# Exploring nanobody substitutions against an ArnR1-like protein

The target is an ArnR1-like winged helix-turn-helix domain-containing protein from unclassified Nitrososphaerota.

Target sequence: MLEGKLGALEIFESILVNLSGGPVRRTHLTHKANLDSRLATKHIGTLIELGLVTKLAREGSYFIATGKGRDFLEQYYELVKLVNSNRTVIID

Starting nanobody, numbered sequentially: QVQLQESGGGLVQAGGSLRLSCAASGSDISKGPTTWYRQAPGKQREWVATMISEEDILYASSVEGRFTLSRDNAKNTVYLQMNSLKPEDTAVYYCNLMDDDDVYWGQGTQVTVSS

A model of the two together, with the target as the first chain:
Amino acid sequence: MLEGKLGALEIFESILVNLSGGPVRRTHLTHKANLDSRLATKHIGTLIELGLVTKLAREGSYFIATGKGRDFLEQYYELVKLVNSNRTVIID
Amino acid sequence: QVQLQESGGGLVQAGGSLRLSCAASGSDISKGPTTWYRQAPGKQREWVATMISEEDILYASSVEGRFTLSRDNAKNTVYLQMNSLKPEDTAVYYCNLMDDDDVYWGQGTQVTVSS
């Protein structure tokens, strides 16, 4: 259960990091994030609903990560650090 | 008819500053995102900065900390303050305005930074 939730968050990270460097076309984004078109549509839509990504034109040609999306990335990386530190203990 | 006019470009020595202006007519600059791009000769157009809103402004890593984007709604104008300029900032700078389904571009203003 938790691992599946982290999997979805990893997809969010992949999309957000590629949108933090300026506006990106949908097709270019799906390639960069290594997603098929259906996964990209689903997760970009969720990220827009959450306010982490915004469309820069109504036709949906370009996307960019919002300031909130960049904040999400920072928190995600802090979460990853926390989990990885506990992972060393668990492995033993 | 929507028109964007960039101005404020010119020749400046490295380390210097310029302020670019993007004045809009025929549309309200505050109604949508505004973006600056730049294009050096023989290179692809490069994203510089986007104002999604006055509270949500994003910069390319190559200019962050040196460039500041701002807006004067009364003058219907967006400004790009460029400090600590480097020769690699030499380019034609373009602004655009995204308004629903339309993207409007200016003609560009030349910035040349000498070493």

All structures and outcomes here are computer predictions, with nothing measured in a lab.

## T50I+L58F+D101N

Q: The binder's Thr50 grazes target Pro23 and Ile64, its Leu58 contacts target Ile64 and Arg70, and its Asp101 meets target Arg58. What happens with T50I+L58F+D101N?

A: The variant is predicted to be deleterious. No reliable binding arrangement emerges, and no single substitution can be blamed.

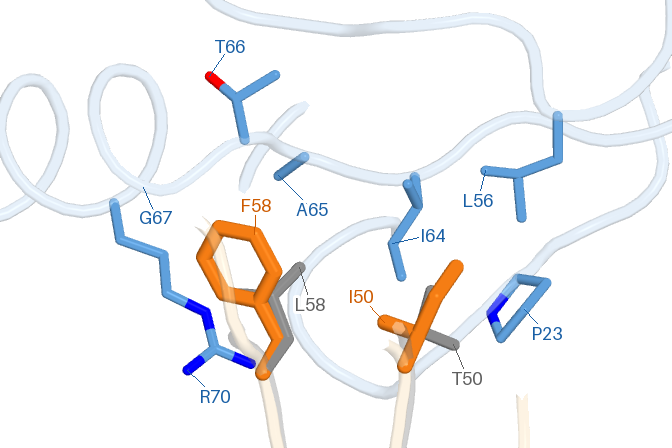
L58F and T50I, with old side chains gray, new ones orange, and target residues including Pro23, Ile64 and Arg70 blue. Each close-up shows one of several predicted models, with close polar atoms joined by dashes; only those that persist from model to model count as bonds in the text.

## L58W

Q: What if L58W alone enlarges the CDR2 leucine lying against target Ile64 and Arg70?

A: The predicted effect is deleterious. The binder cannot be placed confidently, perhaps because tryptophan is too bulky here.

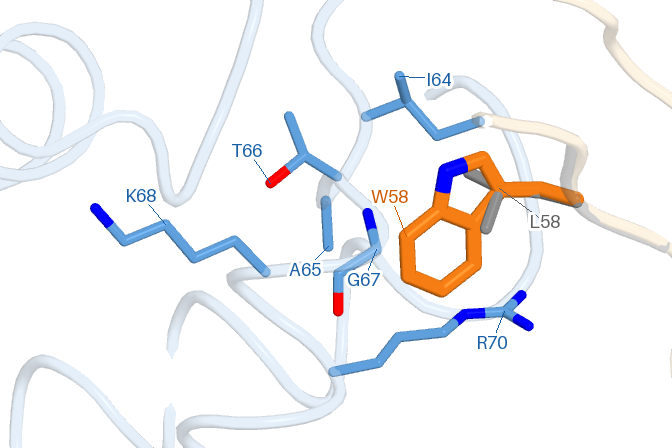
L58W beside target Ile64, Thr66 and Arg70.

## I52T

Q: In CDR2, Ile52 rests against target Thr54 and Thr66. How does the smaller, more polar I52T fare?

A: It is predicted to be strongly beneficial and enters the working design. Binder Thr52 and Thr50 now contact target Leu56, while binder Ser53 forms a backbone-to-backbone hydrogen bond with that leucine and touches target Ala57. Less bulk probably lets CDR2 settle against the target's strand.

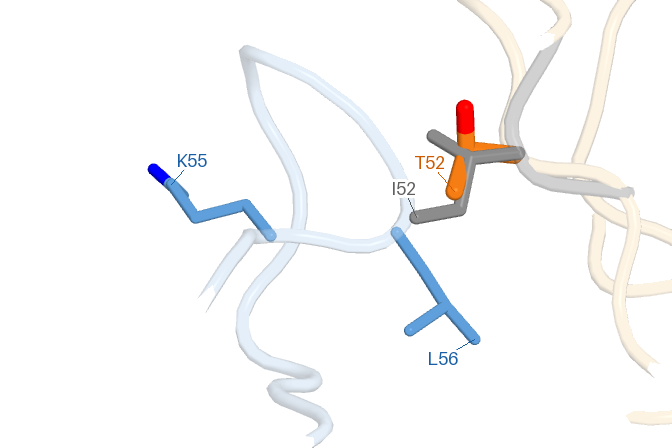
I52T beside target Lys55 and Leu56.

## P33L+T52Y+D101H

Q: Binder Pro33 touches target Leu56 and Ala57, and binder Thr52 shares that leucine. In CDR3, Asp101 now hydrogen-bonds to target Ser61 and contacts Tyr62. What does P33L+T52Y+D101H do?

A: This combination is predicted to be strongly deleterious. The new leucine and tyrosine still reach target Leu56, but the binder shifts, losing its hydrogen bonds to target Ser61 and the backbone pairing with Leu56. Added bulk may contribute.

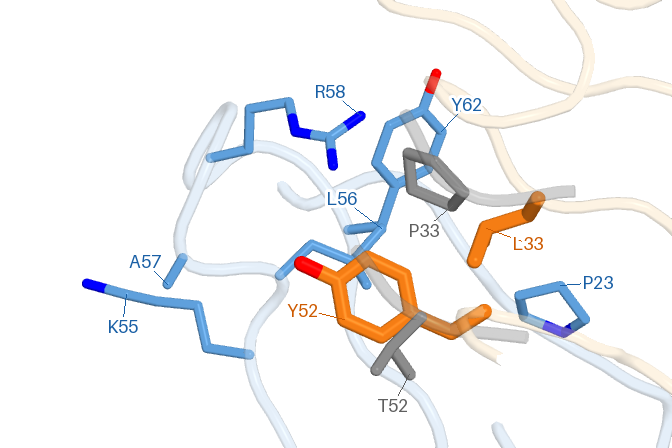
P33L and T52Y near target Pro23, Leu56 and Tyr62.

## P33Q+S53A+L58M

Q: Binder Pro33 and Ser53 engage target Leu56 and Ala57, while binder Leu58 now sits against target Ile64 and Thr66. What follows from P33Q+S53A+L58M?

A: The prediction is strongly deleterious. Without a dependable model of the complex, the cause stays unresolved.

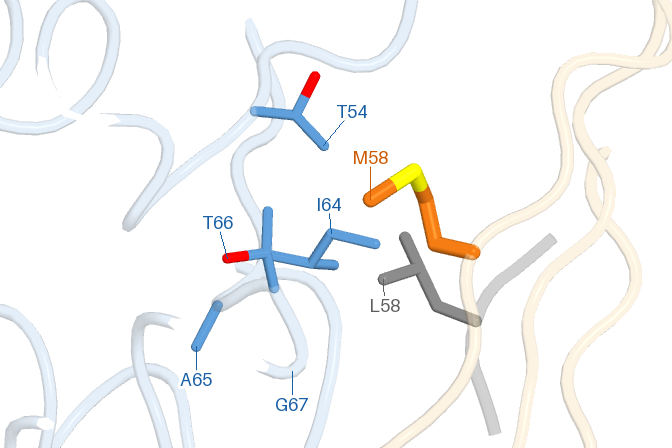
L58M near target Ile64 and Thr66.

## T50I+S53Y+L58F

Q: T50I+S53Y+L58F enlarges CDR2 residues that contact target Leu56, Ala57, Ile64 and Thr66. How does the design respond?

A: Together they are predicted to be strongly deleterious, leaving no convincing placement. Crowding is plausible, since both variants containing T50I+L58F lose ground.

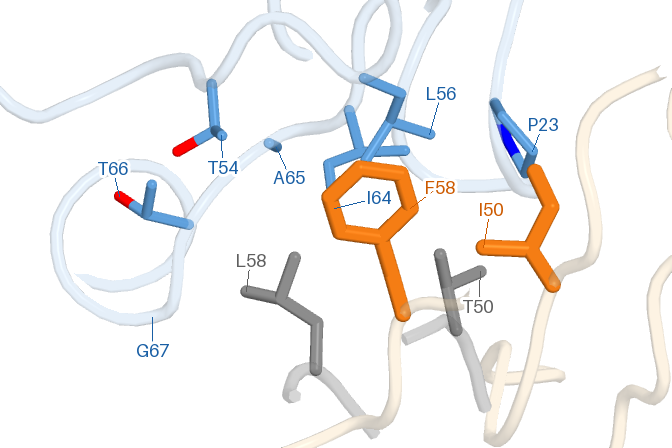
T50I and L58F near target Pro23, Leu56 and Ile64.

## E55T

Q: Binder Glu55 has no consistent contact with the target. Does removing its charge through E55T matter?

A: Yes, the substitution is predicted to be strongly deleterious. The binder's placement becomes uncertain, which the contacts do not explain.

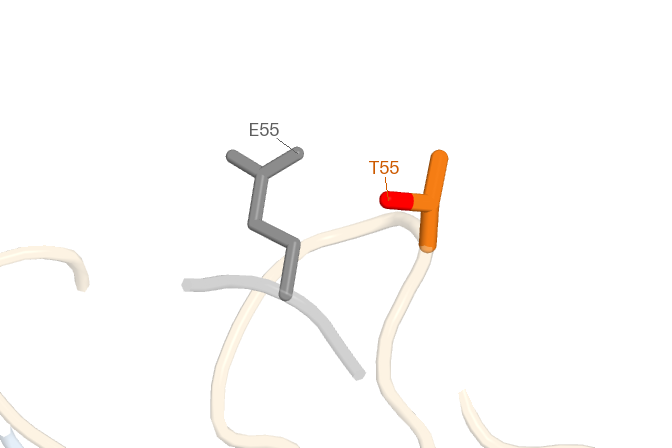
E55T, with no target residue near enough to draw.

## D101R

Q: Binder Asp101 hydrogen-bonds to the backbone and side chain of target Ser61 and leans on Tyr62. What does the charge reversal D101R bring?

A: Its predicted effect is strongly deleterious. The arginine only brushes target Arg25, and the Ser61 bonds and backbone pairing with target Leu56 disappear. This site appears to suit a short hydrogen-bond acceptor, and the two arginines may repel.

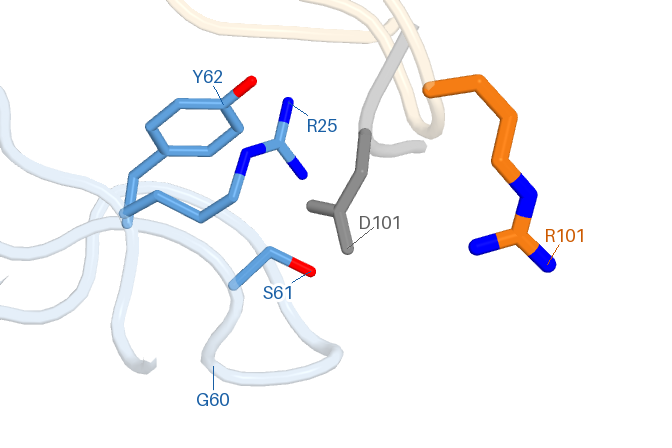
D101R near target Arg25, Ser61 and Tyr62.

## T50G

Q: Binder Thr50 lies against target Leu56. What if T50G removes its side chain?

A: The removal is predicted to be strongly deleterious. Glycine makes no lasting contact, and binder Asp101 loses a hydrogen bond to target Ser61. Threonine probably fills space that steadies the interface.

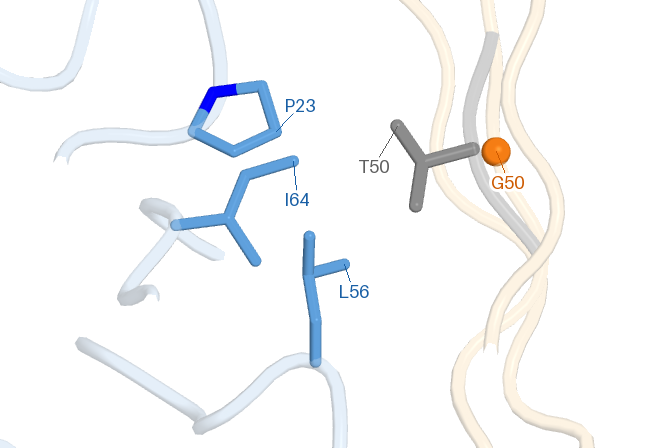
T50G near target Pro23, Leu56 and Ile64.

## S53K+L58I+V103L

Q: The binder's Ser53 pairs with target Leu56, its Leu58 contacts target Ile64 and Thr66, and its Val103 skims target Tyr62. How does S53K+L58I+V103L compare?

A: It is predicted to be deleterious. Binder Leu103 rests against target Tyr62, but binder Lys53 disengages and Ile58 keeps only target Ile64. The lost backbone pairing may outweigh the added packing.

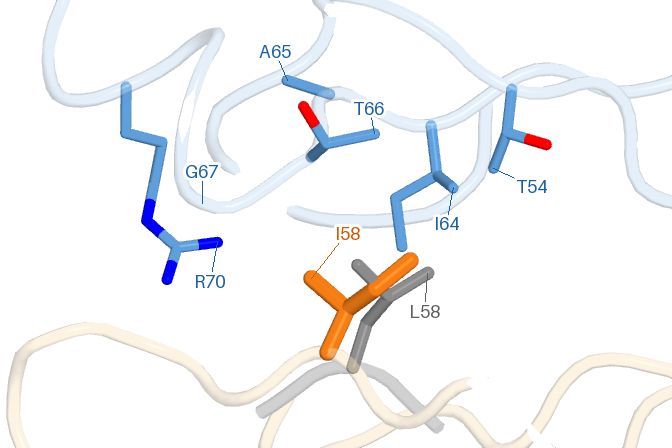
L58I near target Ile64 and Thr66.

## S53Y+E54F+Y59F

Q: Binder Ser53 bonds to target Leu56, binder Glu54 grazes target Arg58, and binder Tyr59's backbone bonds to target Arg70. What comes of S53Y+E54F+Y59F?

A: The set is predicted to be neutral and is not kept. Binder Phe54 contacts target Ala57 and Arg58, while the hydrogen bonds from the binder's backbone survive, probably because they need no particular side chain. The new packing may offset losing serine's additional bond.

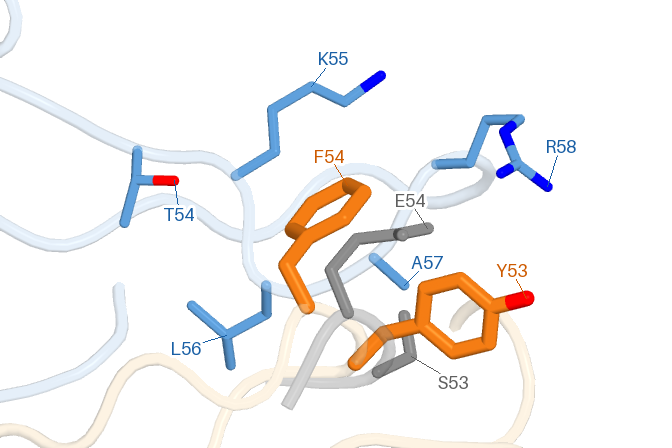
S53Y and E54F near target Leu56, Ala57 and Arg58.

## T52P+E55T+D100G

Q: Binder Thr52 touches target Leu56, whereas binder Glu55 and Asp100 have no regular partners. What about T52P+E55T+D100G?

A: Predicted to be beneficial, this variant becomes the working design. Its Pro52 retains target Leu56, its Thr55 hydrogen-bonds to target Thr54, and its Gly100 brushes the target loop around Gly60. Target Pro23 trades binder Trp47 for Thr35 and Met98. Proline may shape CDR2 to accommodate E55T, which was unfavorable alone, but the credit cannot be divided.

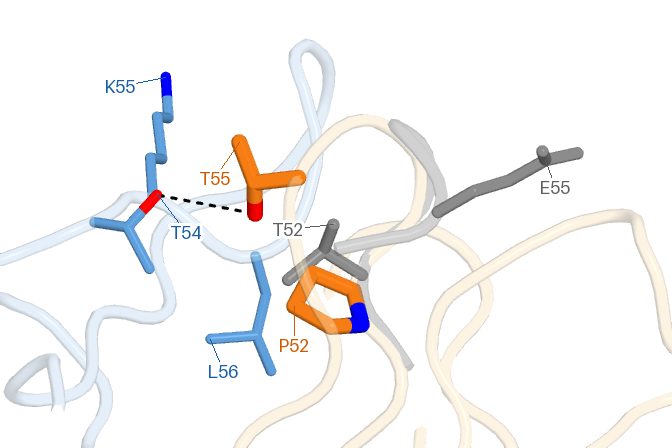
T52P and E55T near target Thr54, Lys55 and Leu56.

## P52I

Q: Binder Pro52 sits against target Leu56. What if P52I restores the original residue in this new setting?

A: Reverting is predicted to be strongly deleterious. No trustworthy arrangement remains, again suggesting that isoleucine is too large for CDR2's close approach.

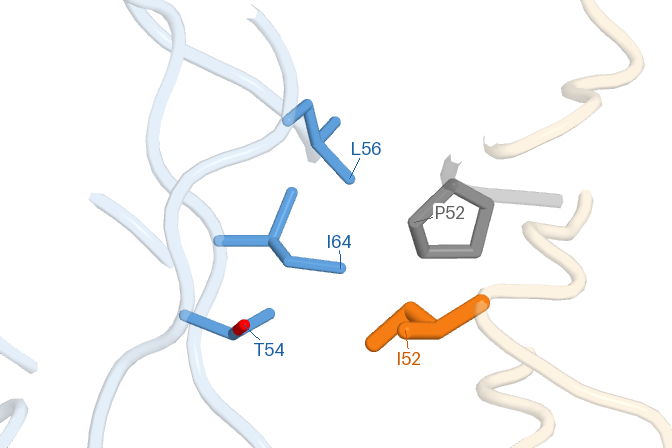
P52I near target Thr54, Leu56 and Ile64.

## T35I+S53Y+G100H

Q: The binder's Thr35 contacts target Pro23, its Ser53 engages target Leu56 and Ala57, and its Gly100 skims target Glu59, Gly60 and Tyr62. How does T35I+S53Y+G100H fare?

A: The predicted result is deleterious. Binder Ile35 adds target Leu56 and binder His100 meets target Glu59, but binder Tyr53 loses target Ala57 and binder Met98 loses target Pro23. The larger residues may disturb existing packing.

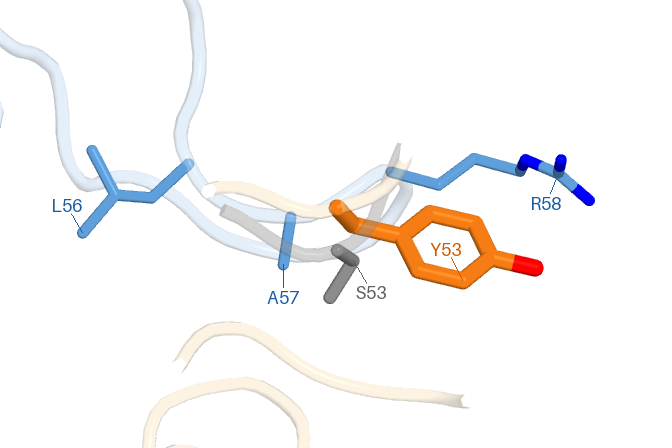
S53Y near target Leu56, Ala57 and Arg58.

## L58T

Q: Binder Leu58 covers target Ile64 and Thr66. What does the shorter, polar L58T do?

A: It is predicted to be strongly deleterious. Threonine makes only glancing contacts around target Ile64, suggesting that this patch needs a nonpolar partner.

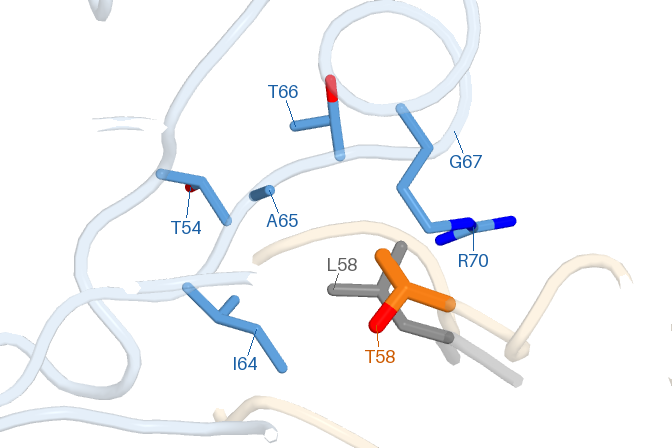
L58T near target Ile64, Thr66 and Arg70.

## M98K

Q: In CDR3, Met98 nestles among target Pro23, Leu56 and Tyr62. What is the effect of M98K?

A: Lysine is predicted to be strongly deleterious, and the binder has no reliable placement. Burying a charge among these largely nonpolar side chains is probably costly.

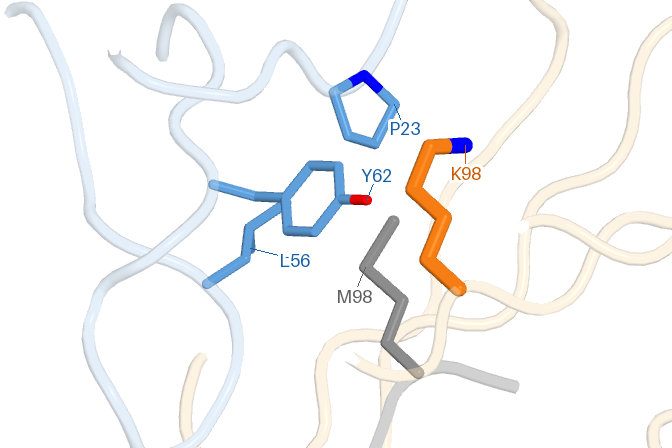
M98K near target Pro23, Leu56 and Tyr62.

## L58V+G100L+D101T

Q: Binder Leu58 contacts target Ile64 and Thr66, binder Gly100 grazes the target loop, and binder Asp101 bonds to target Ser61 and forms a salt bridge with Arg25. What does L58V+G100L+D101T change?

A: The combination is predicted to be strongly deleterious. Binder Leu100 reaches target Arg25 and Glu59, but binder Val58 keeps only target Thr66, and binder Thr101 loses aspartate's polar links, a plausible cause.

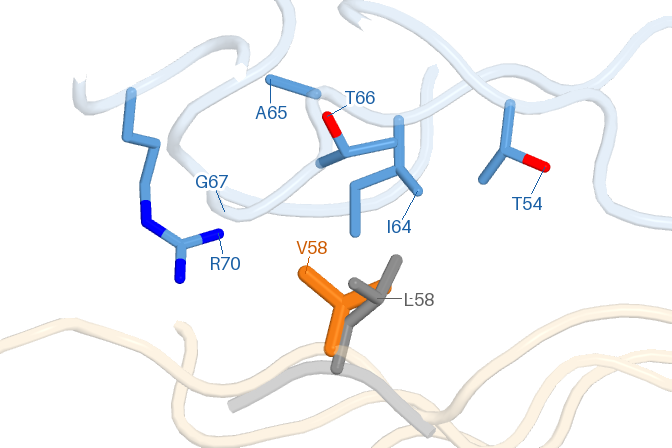
L58V near target Ile64 and Thr66.

## L58V

Q: How does L58V fare alone, shortening the leucine against target Ile64 and Thr66?

A: It is predicted to be neutral, and leucine stays. Valine retains target Thr66, while target Arg70 exchanges binder Trp47 for polar links to binder Ser61 and Glu64. Valine resembles threonine in shape, so polarity probably explains the cost of L58T. The previous variant's loss likely involves its CDR3 substitutions.

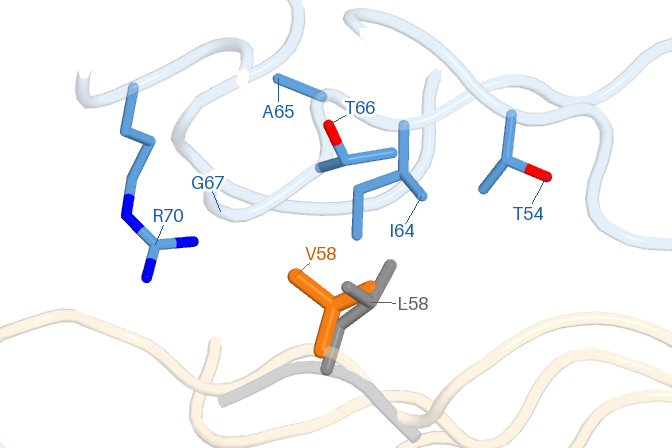
L58V near target Ile64, Thr66 and Arg70.

## G32R

Q: In CDR1, Gly32 makes no persistent target contact. What happens with G32R?

A: The substitution is predicted to be beneficial and joins the working design. Arginine also lacks a steady partner, although binder Ser53 regains its additional hydrogen bond to the backbone of target Leu56. An effect on loop shape is possible, but direct contacts offer no explanation.

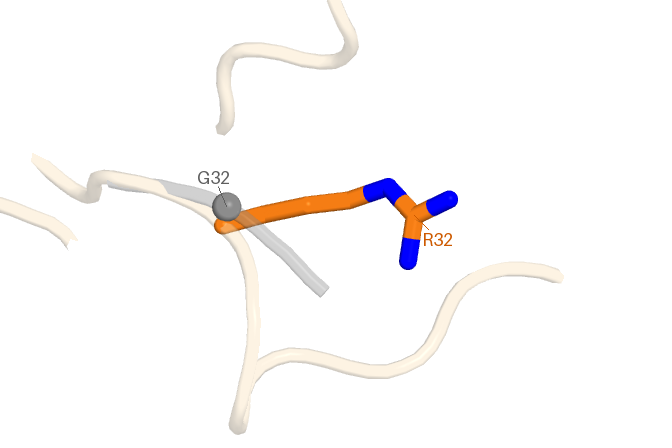
G32R, with no target residue near enough to draw.

## What this target wants

The best design overall carries G32R+I52P+E55T+D100G and is predicted to be far better than the start, with a confidently modelled interface.

Final sequence: QVQLQESGGGLVQAGGSLRLSCAASGSDISKRPTTWYRQAPGKQREWVATMPSETDILYASSVEGRFTLSRDNAKNTVYLQMNSLKPEDTAVYYCNLMDGDDVYWGQGTQVTVSS

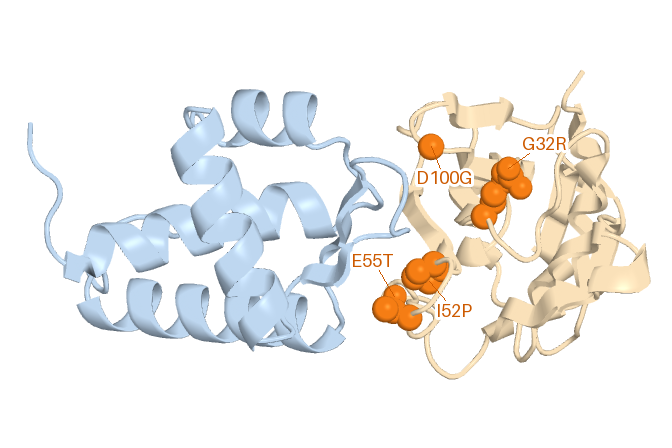
The final complex, with the target pale blue, the binder pale orange and side chains that differ from the start as orange spheres.

The predictions favor close packing around target Leu56, supplied by binder Pro33, Thr50, Pro52 and Met98. They prefer compact proline or threonine at binder position 52, with position 53 pairing its backbone to the target's strand. Binder Thr55 adds a hydrogen bond, but is favorable only as part of T52P+E55T+D100G, while binder Arg32 seems to help indirectly.

Elsewhere on the binder, they favor leucine or valine at 58, nonpolar methionine at 98 and aspartate at 101, facing target Ser61. Binder Thr35, Trp47, Tyr59 and Val103 complete the modelled interface. The predictions argue against isoleucine at 52, glycine at 50, tryptophan or threonine at 58, and positive charge at 98 or 101.